# Tuning a minibinder against a fungal RlpA-like barrel

A phenylalanine on one of the target's strands sits at the heart of this site, with a tryptophan and a tyrosine close by. The target is an RlpA-like double-psi beta-barrel domain-containing protein from Collybiopsis, and the binder is a 91-residue minibinder. Every structure and binding outcome here comes from computation, and none from measurement.

Target sequence: MKFISQSALVVVATMFGAAQANWGYAFLEGTPGITTESCGVDCGRTQYRVALPTPLANPAKCCSAVTIAYNGINLQGTYTDICTSCPTVNHGVDGNITLSAALYDQLQADTPFVTWNVNN

Starting binder: LLEFGLQAFQFLMDNGVSQEDAALIINQALKVARDNGIDVHKPADTAAEKRRDHRIMIAAMKRGFKELEQQGVQLPPVLKQAIDLLDRKYN

The two are predicted to dock like this:
Amino acid sequence: MKFISQSALVVVATMFGAAQANWGYAFLEGTPGITTESCGVDCGRTQYRVALPTPLANPAKCCSAVTIAYNGINLQGTYTDICTSCPTVNHGVDGNITLSAALYDQLQADTPFVTWNVNN
Amino acid sequence: LLEFGLQAFQFLMDNGVSQEDAALIINQALKVARDNGIDVHKPADTAAEKRRDHRIMIAAMKRGFKELEQQGVQLPPVLKQAIDLLDRKYN
Repeated sequence: MKFISQSALVVVATMFGAAQANWGYAFLEGTPGITTESCGVDCGRTQYRVALPTPLANPAKCCSAVTIAYNGINLQGTYTDICTSCPTVNHGVDGNITLSAALYDQLQADTPFVTWNVNN
Repeated sequence: LLEFGLQAFQFLMDNGVSQEDAALIINQALKVARDNGIDVHKPADTAAEKRRDHRIMIAAMKRGFKELEQQGVQLPPVLKQAIDLLDRKYN
């Protein structure tokens, strides 16, 4: 019963609070071959912008916060754009994202592999 | 190298490696490539470049697996066999 008791509580909490993260490379905006367009809503002025890949770019979530995890650090950005080239840049992986320079610089890495989620 | 990194990440997750550990392995491979002067954004165009990129990724996986086993993580034998097969193919 020890394993079941602890696992049942952890599993229930995990299922409510932890969706599987999206994953891919984080590209700098302006990288050759990257194309983006507005998500459809003006999110106001923000330096920390994220373009989500088209298949994962839910229009209803436009302007939502995005949490990006890299090397044990969580960064926050705003979903402002759709990256229309991201799904095909590396042969169809849907989770690549493009970041504004200010947000990208916080990663202190060149095209790092990240995990990310759109906050509710 | 980026293309192989995406395939490697999916392969690792399919074989029971956590997202966190798989991401560390991929980022270690990228670091090795950059330290050797490789432009990770440029597609590998020659057989030599493709072999180089595969060898970097395989080495990162072998290193990551060793570290995971030292932490007490038990890796499936099929995963280790697959890495050995890839190692022979590209080395």

The binder lays its first two helices across the target's Trp23, Tyr25 and Phe113. Each mutation is made in the best binder so far, the incumbent, and judged against it.

## 1. Ile26Lys

In this model, Ile26Lys appears to leave the binder far worse at binding. Ile26, on helix 2, rests against the target's Phe113, and the lysine mutant has no reliable docked position. Burying a charge there is probably costly.

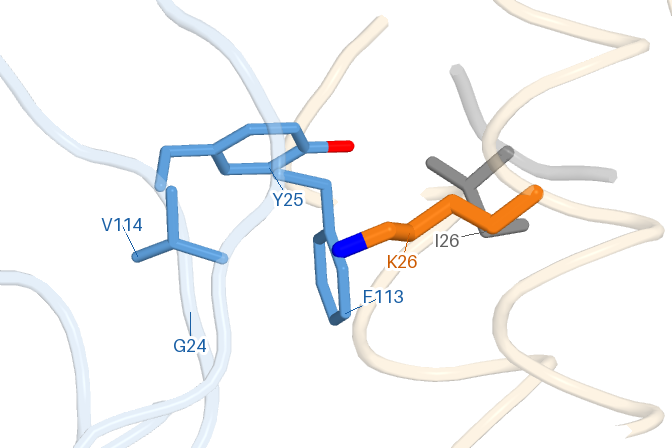
Ile26Lys overlaid on the incumbent's pose, with the old side chain gray, the new one orange and target residues, including Tyr25 and Phe113, blue. Here and below, any dashes link polar atoms that lie close in one sampled model; the text counts only contacts that most of the models share.

## 2. Leu2Ile

The Leu2Ile mutant will presumably bind far more weakly than the incumbent. Leu2, on helix 1, touches the target's Tyr25 and Phe27, and its backbone hydrogen-bonds to Tyr25. No convincing complex emerges with isoleucine, whose branch near the backbone may spoil that fit.

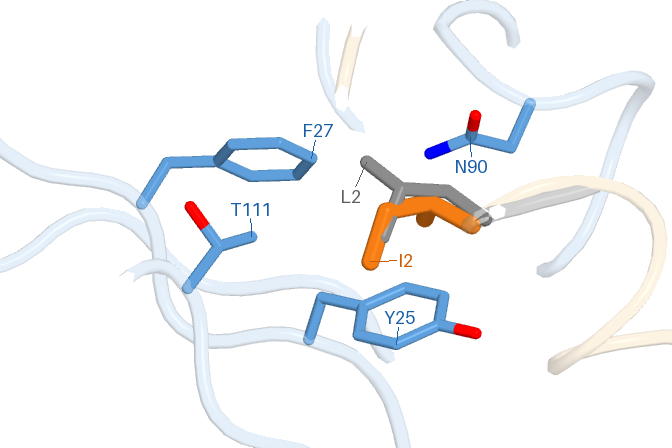
Leu2Ile overlaid on the incumbent's pose, with target Tyr25 and Phe27.

## 3. Gln10Tyr

The next change is Gln10Tyr, and the predicted outcome is a decline in binding. Gln10, on helix 1, lies against the target's Trp23. The mutant's placement is uncertain, but a rigid ring may fit there less readily than a flexible amide.

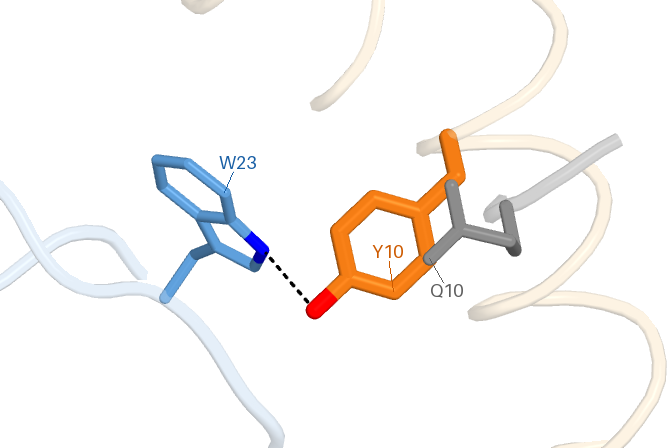
Gln10Tyr beside target Trp23.

## 4. Ile26Met

If the binder acquires Ile26Met, the complex is expected to be much less stable. Methionine is hydrophobic too, yet isoleucine's contact with target Phe113 gives way to an unsettled pose. Shape seems to matter here as well as polarity.

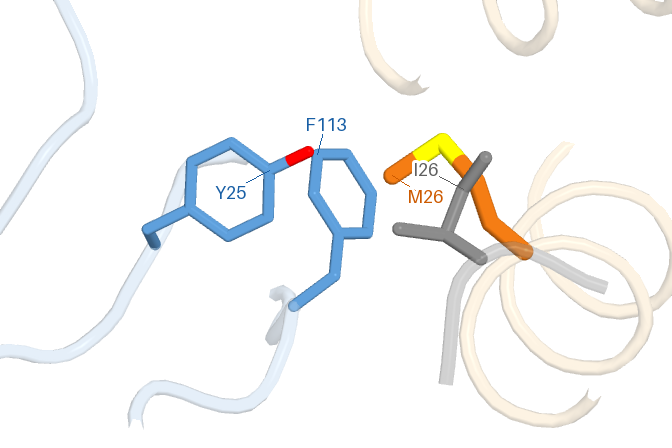
Ile26Met with target Tyr25 and Phe113.

## 5. Leu6His

Here's the takeaway for Leu6His: predicted binding holds roughly steady. Leu6, on helix 1, touches the target's Trp23, Tyr25, Val93 and Phe113. Histidine keeps only Val93, and binder Ala23 also loses Phe113. The contacts don't explain why this costs so little. The incumbent keeps its leucine.

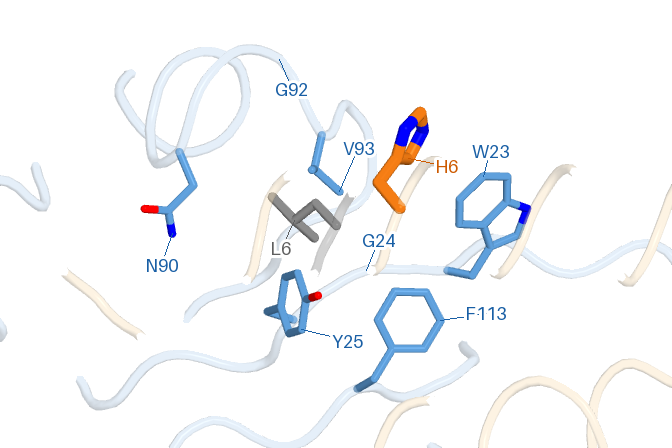
Leu6His among target Trp23, Tyr25, Val93 and Phe113.

## 6. Gly5Ser

For Gly5Ser, the computed change in binding is a large decrease. Gly5, on helix 1, only grazes the target's Tyr25, and the serine mutant cannot be placed with confidence. Having no side chain may be what lets the helix approach that ring.

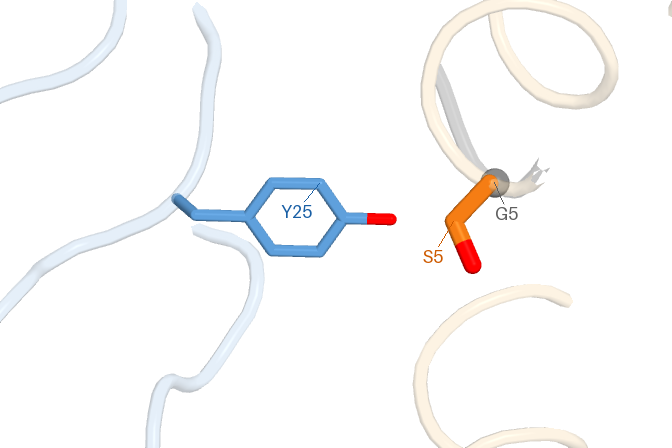
Gly5Ser overlaid on the incumbent's pose, with target Tyr25.

## 7. Leu30Arg

As modelled, Leu30Arg leaves the binder much poorer at holding the target. Leu30, on helix 2, leans on the target's Tyr25, whereas arginine yields no dependable arrangement. A long, charged side chain likely suits this nonpolar contact badly.

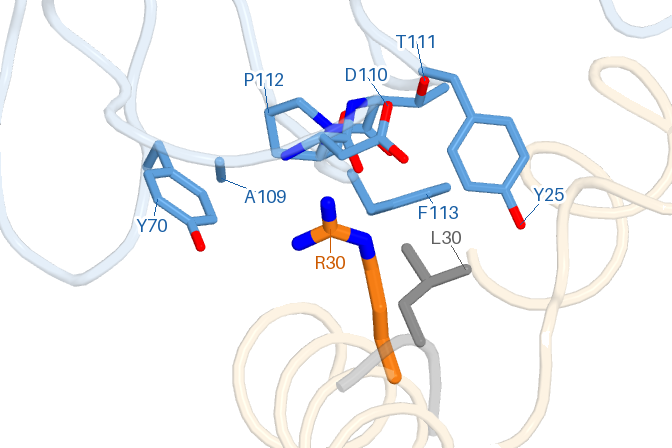
Leu30Arg overlaid on the incumbent's pose, with target Tyr25, Asp110 and Phe113.

## 8. Gln19His

The Gln19His mutant is predicted to bind about on par with the incumbent, and is not kept. Gln19, on helix 2, hydrogen-bonds to the backbone of target Ala21. Histidine merely brushes target Thr115, and binder Gln10 comes away from target Trp23. That hydrogen bond therefore looks dispensable.

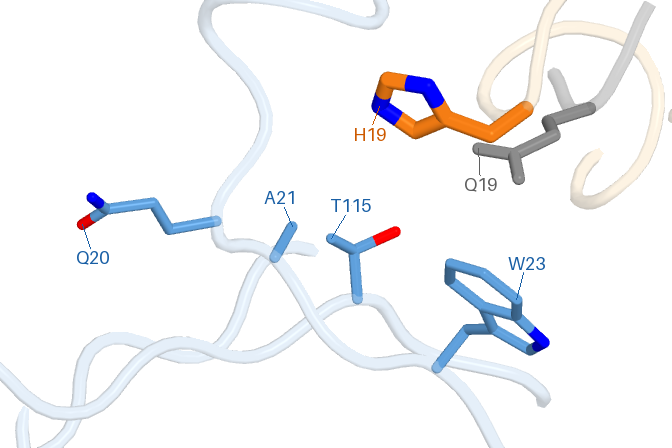
Gln19His with target Ala21, Trp23 and Thr115.

## 9. Leu6Lys

The binder receives Leu6Lys, and the modelled result is a steep decline in binding. Leucine spans the target's three central aromatic residues, while the lysine mutant finds no clear seat. Since histidine is tolerated, lysine's charge or length is the likely trouble.

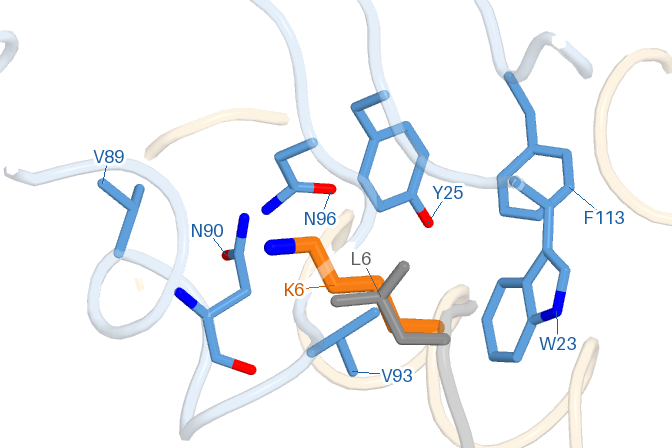
Leu6Lys overlaid on the incumbent's pose, with target Trp23, Tyr25 and Phe113.

## 10. Ile26Trp

With Ile26Trp, the complex is predicted to be far less stable. No trustworthy pose remains, perhaps because the indole overfills the space beside target Phe113. Lysine, methionine and tryptophan all fare badly, suggesting a close fit around isoleucine's compact, branched shape.

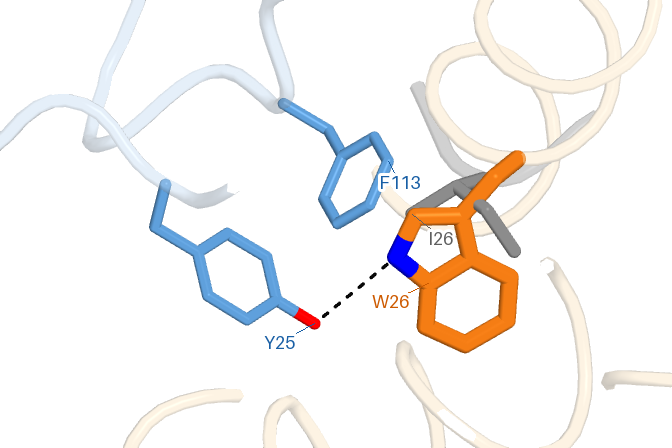
Ile26Trp with target Tyr25 and Phe113.

## 11. Gln10Leu

The short answer for Gln10Leu is that predicted binding deteriorates. The contact between Gln10 and target Trp23 again gives way to an uncertain pose. With both leucine and tyrosine falling short, this spot may prefer a flexible, polar side chain.

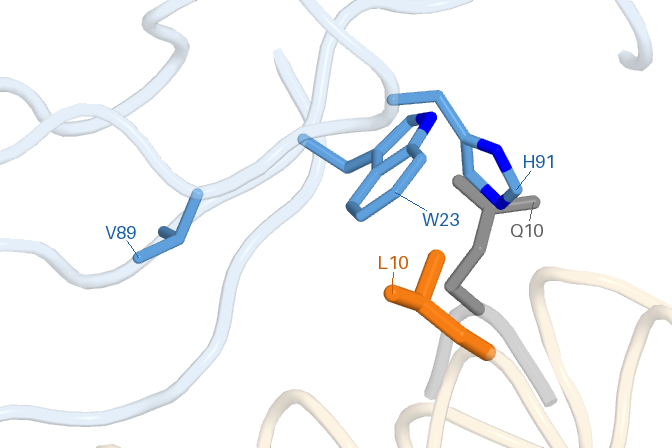
Gln10Leu with target Trp23, Val89 and His91.

## 12. Gln19Phe

Gln19Phe registers a large decrease in computed binding. Phenylalanine cannot make glutamine's hydrogen bond to target Ala21, and the mutant's docking is unresolved. Histidine loses that bond at little cost, so the larger, wholly nonpolar ring is the likelier problem.

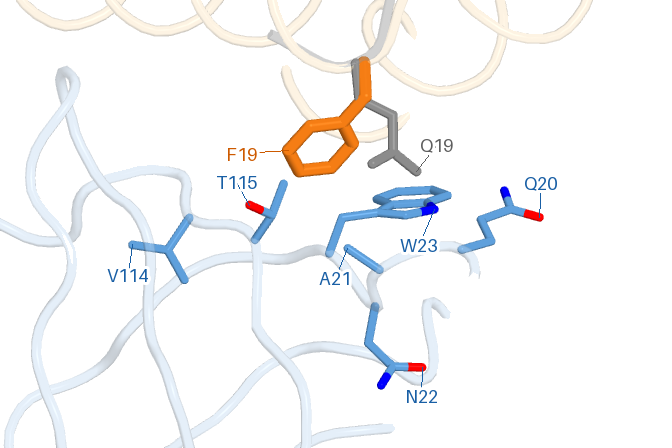
Gln19Phe overlaid on the incumbent's pose, with target Gln20, Ala21 and Thr115.

## 13. Glu3Ser

In the model, Glu3Ser appears to make binding far worse. Glu3, on helix 1, sits against His91 in a target loop, and serine leaves no well-defined complex. It may be too short to reach, or may weaken the start of the helix.

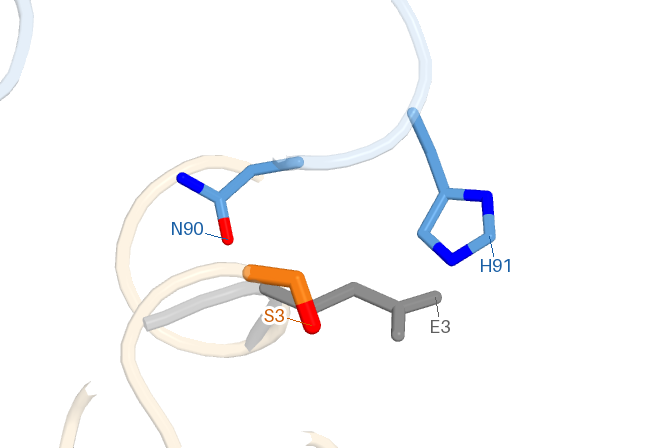
Glu3Ser overlaid on the incumbent's pose, with target Asn90 and His91.

## 14. Gln7Glu

The Gln7Glu mutant is expected to bind more strongly, and becomes the incumbent. Neither residue at this helix 1 position touches the target consistently, so the contacts don't explain the gain. The new charge might help indirectly, by steadying the binder.

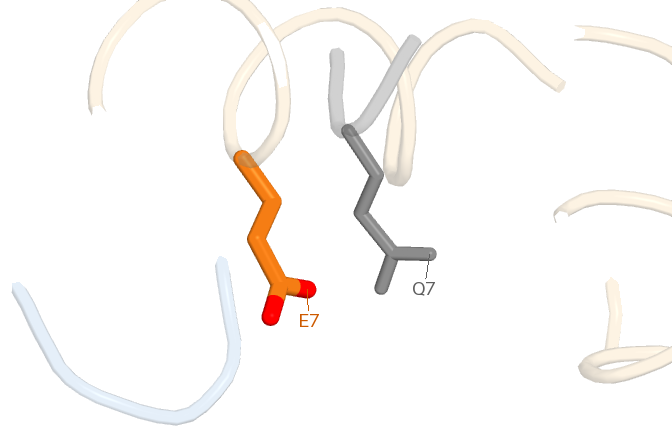
Gln7Glu, with no target residue close enough to draw.

## 15. Glu20Asp

Glu20Asp is added next, and the predicted outcome is essentially no change. Neither acid on helix 2 has a lasting target contact, which may be why shortening it matters little, although binder Gln19 stops touching target Gln20. The mutation is not carried forward.

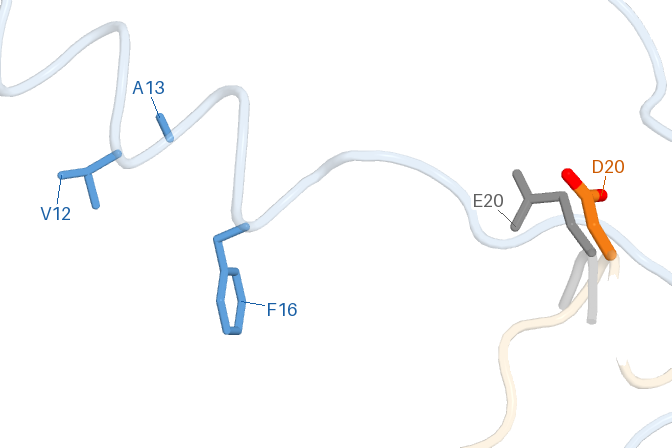
Glu20Asp with target Val12, Ala13 and Phe16.

## 16. Asp21Thr

Once the binder acquires Asp21Thr, the modelled complex is more stable, and the mutation joins Gln7Glu in the incumbent. This helix 2 position has no persistent target contact before or after, so any benefit from removing the charge is presumably indirect.

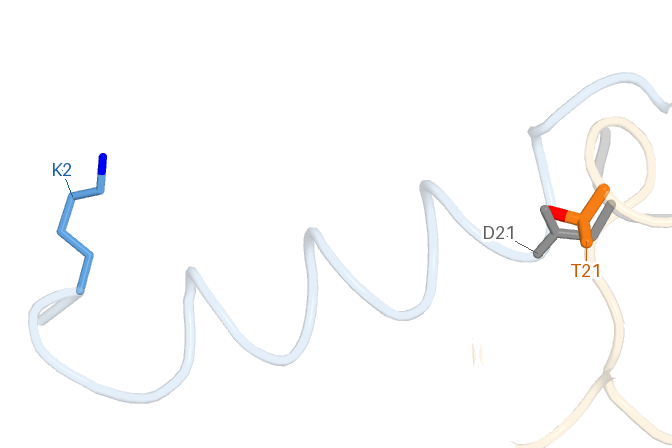
Asp21Thr with target Lys2.

## 17. Arg34Tyr

The upshot of Arg34Tyr is that predicted binding deteriorates sharply. In the incumbent, Arg34 on helix 2 lies against target Asp110, forming a salt bridge and a hydrogen bond to its backbone. The mutant has no credible pose, plausibly because neutral tyrosine cannot replace that charge pairing.

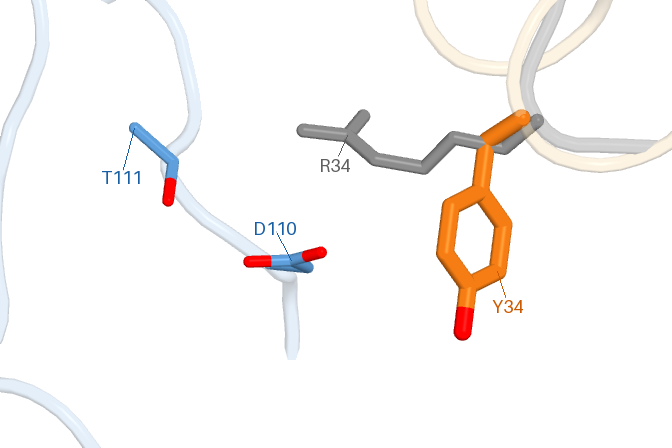
Arg34Tyr overlaid on the incumbent's pose, with target Asp110 and Thr111.

## 18. Leu6Glu

For Leu6Glu, the computed effect on binding is a decrease. Glutamate keeps leucine's contact with target Tyr25 and adds Val89, but gives up Trp23 and Phe113, and binder Ala23 loses Phe113 too. It also lands near the target's Asp94. Because histidine sheds packing with little penalty, charge repulsion or burial is the likelier cause.

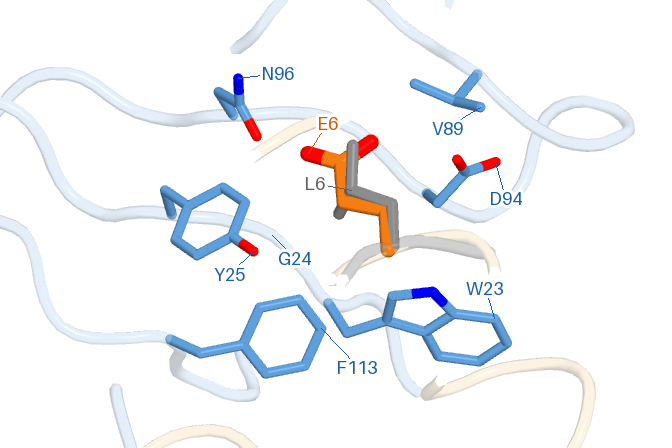
Leu6Glu with target Tyr25, Val89, Asp94 and Phe113.

## 19. Ala22Gly

In this model, Ala22Gly appears to leave the binder better at binding, and it is kept. Neither residue on helix 2 stays in touch with the target. Glycine usually destabilizes helices, though here it might allow a small adjustment; the contacts offer no explanation.

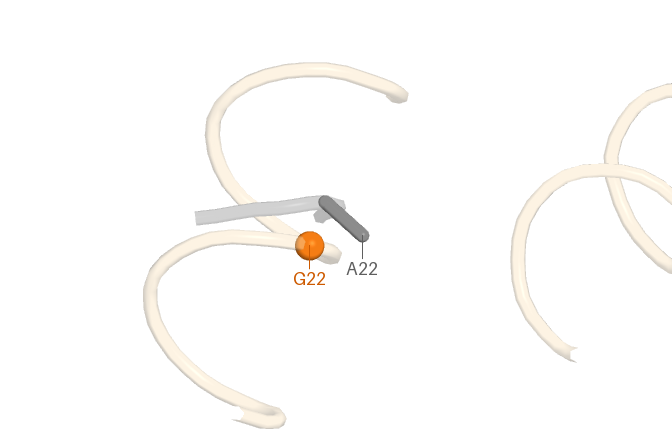
Ala22Gly, with no target residue close enough to draw.

## The resulting design and what the target wants

The best design carries Gln7Glu, Asp21Thr and Ala22Gly, and is predicted to bind far better than the start.

Final binder: LLEFGLEAFQFLMDNGVSQETGALIINQALKVARDNGIDVHKPADTAAEKRRDHRIMIAAMKRGFKELEQQGVQLPPVLKQAIDLLDRKYN

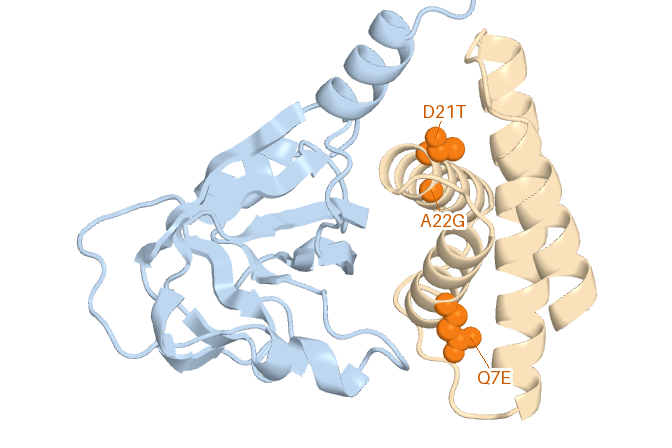
The final complex, with the target pale blue, the binder pale orange and the changes Gln7Glu, Asp21Thr and Ala22Gly as orange spheres.

The predictions favor closely fitted hydrophobic side chains over the target's aromatic strands. Binder Leu2 and Leu30 cover target Tyr25, binder Ala23 and Ile26 meet target Phe113, and binder Leu6 and Phe9 bridge target Trp23 and Phe113. Position 5 seems best left as glycine.

Polar residues surround that patch. Binder Asn27 hydrogen-bonds to the backbone of target Phe113, binder Gln19 to target Gln20 and Ala21, and binder Arg34 supplies a positive partner for target Asp110. The models also prefer keeping the binder's Gln10 and Glu3, although Glu3 has no steady contact in the final complex.

On these predictions, avoid charges at binder positions 6, 26 and 30, phenylalanine at 19, and even conservative-looking swaps at 2 and 26. The predicted gains all come from positions without steady target contacts, so those deserve attention while the contacting residues stay in place.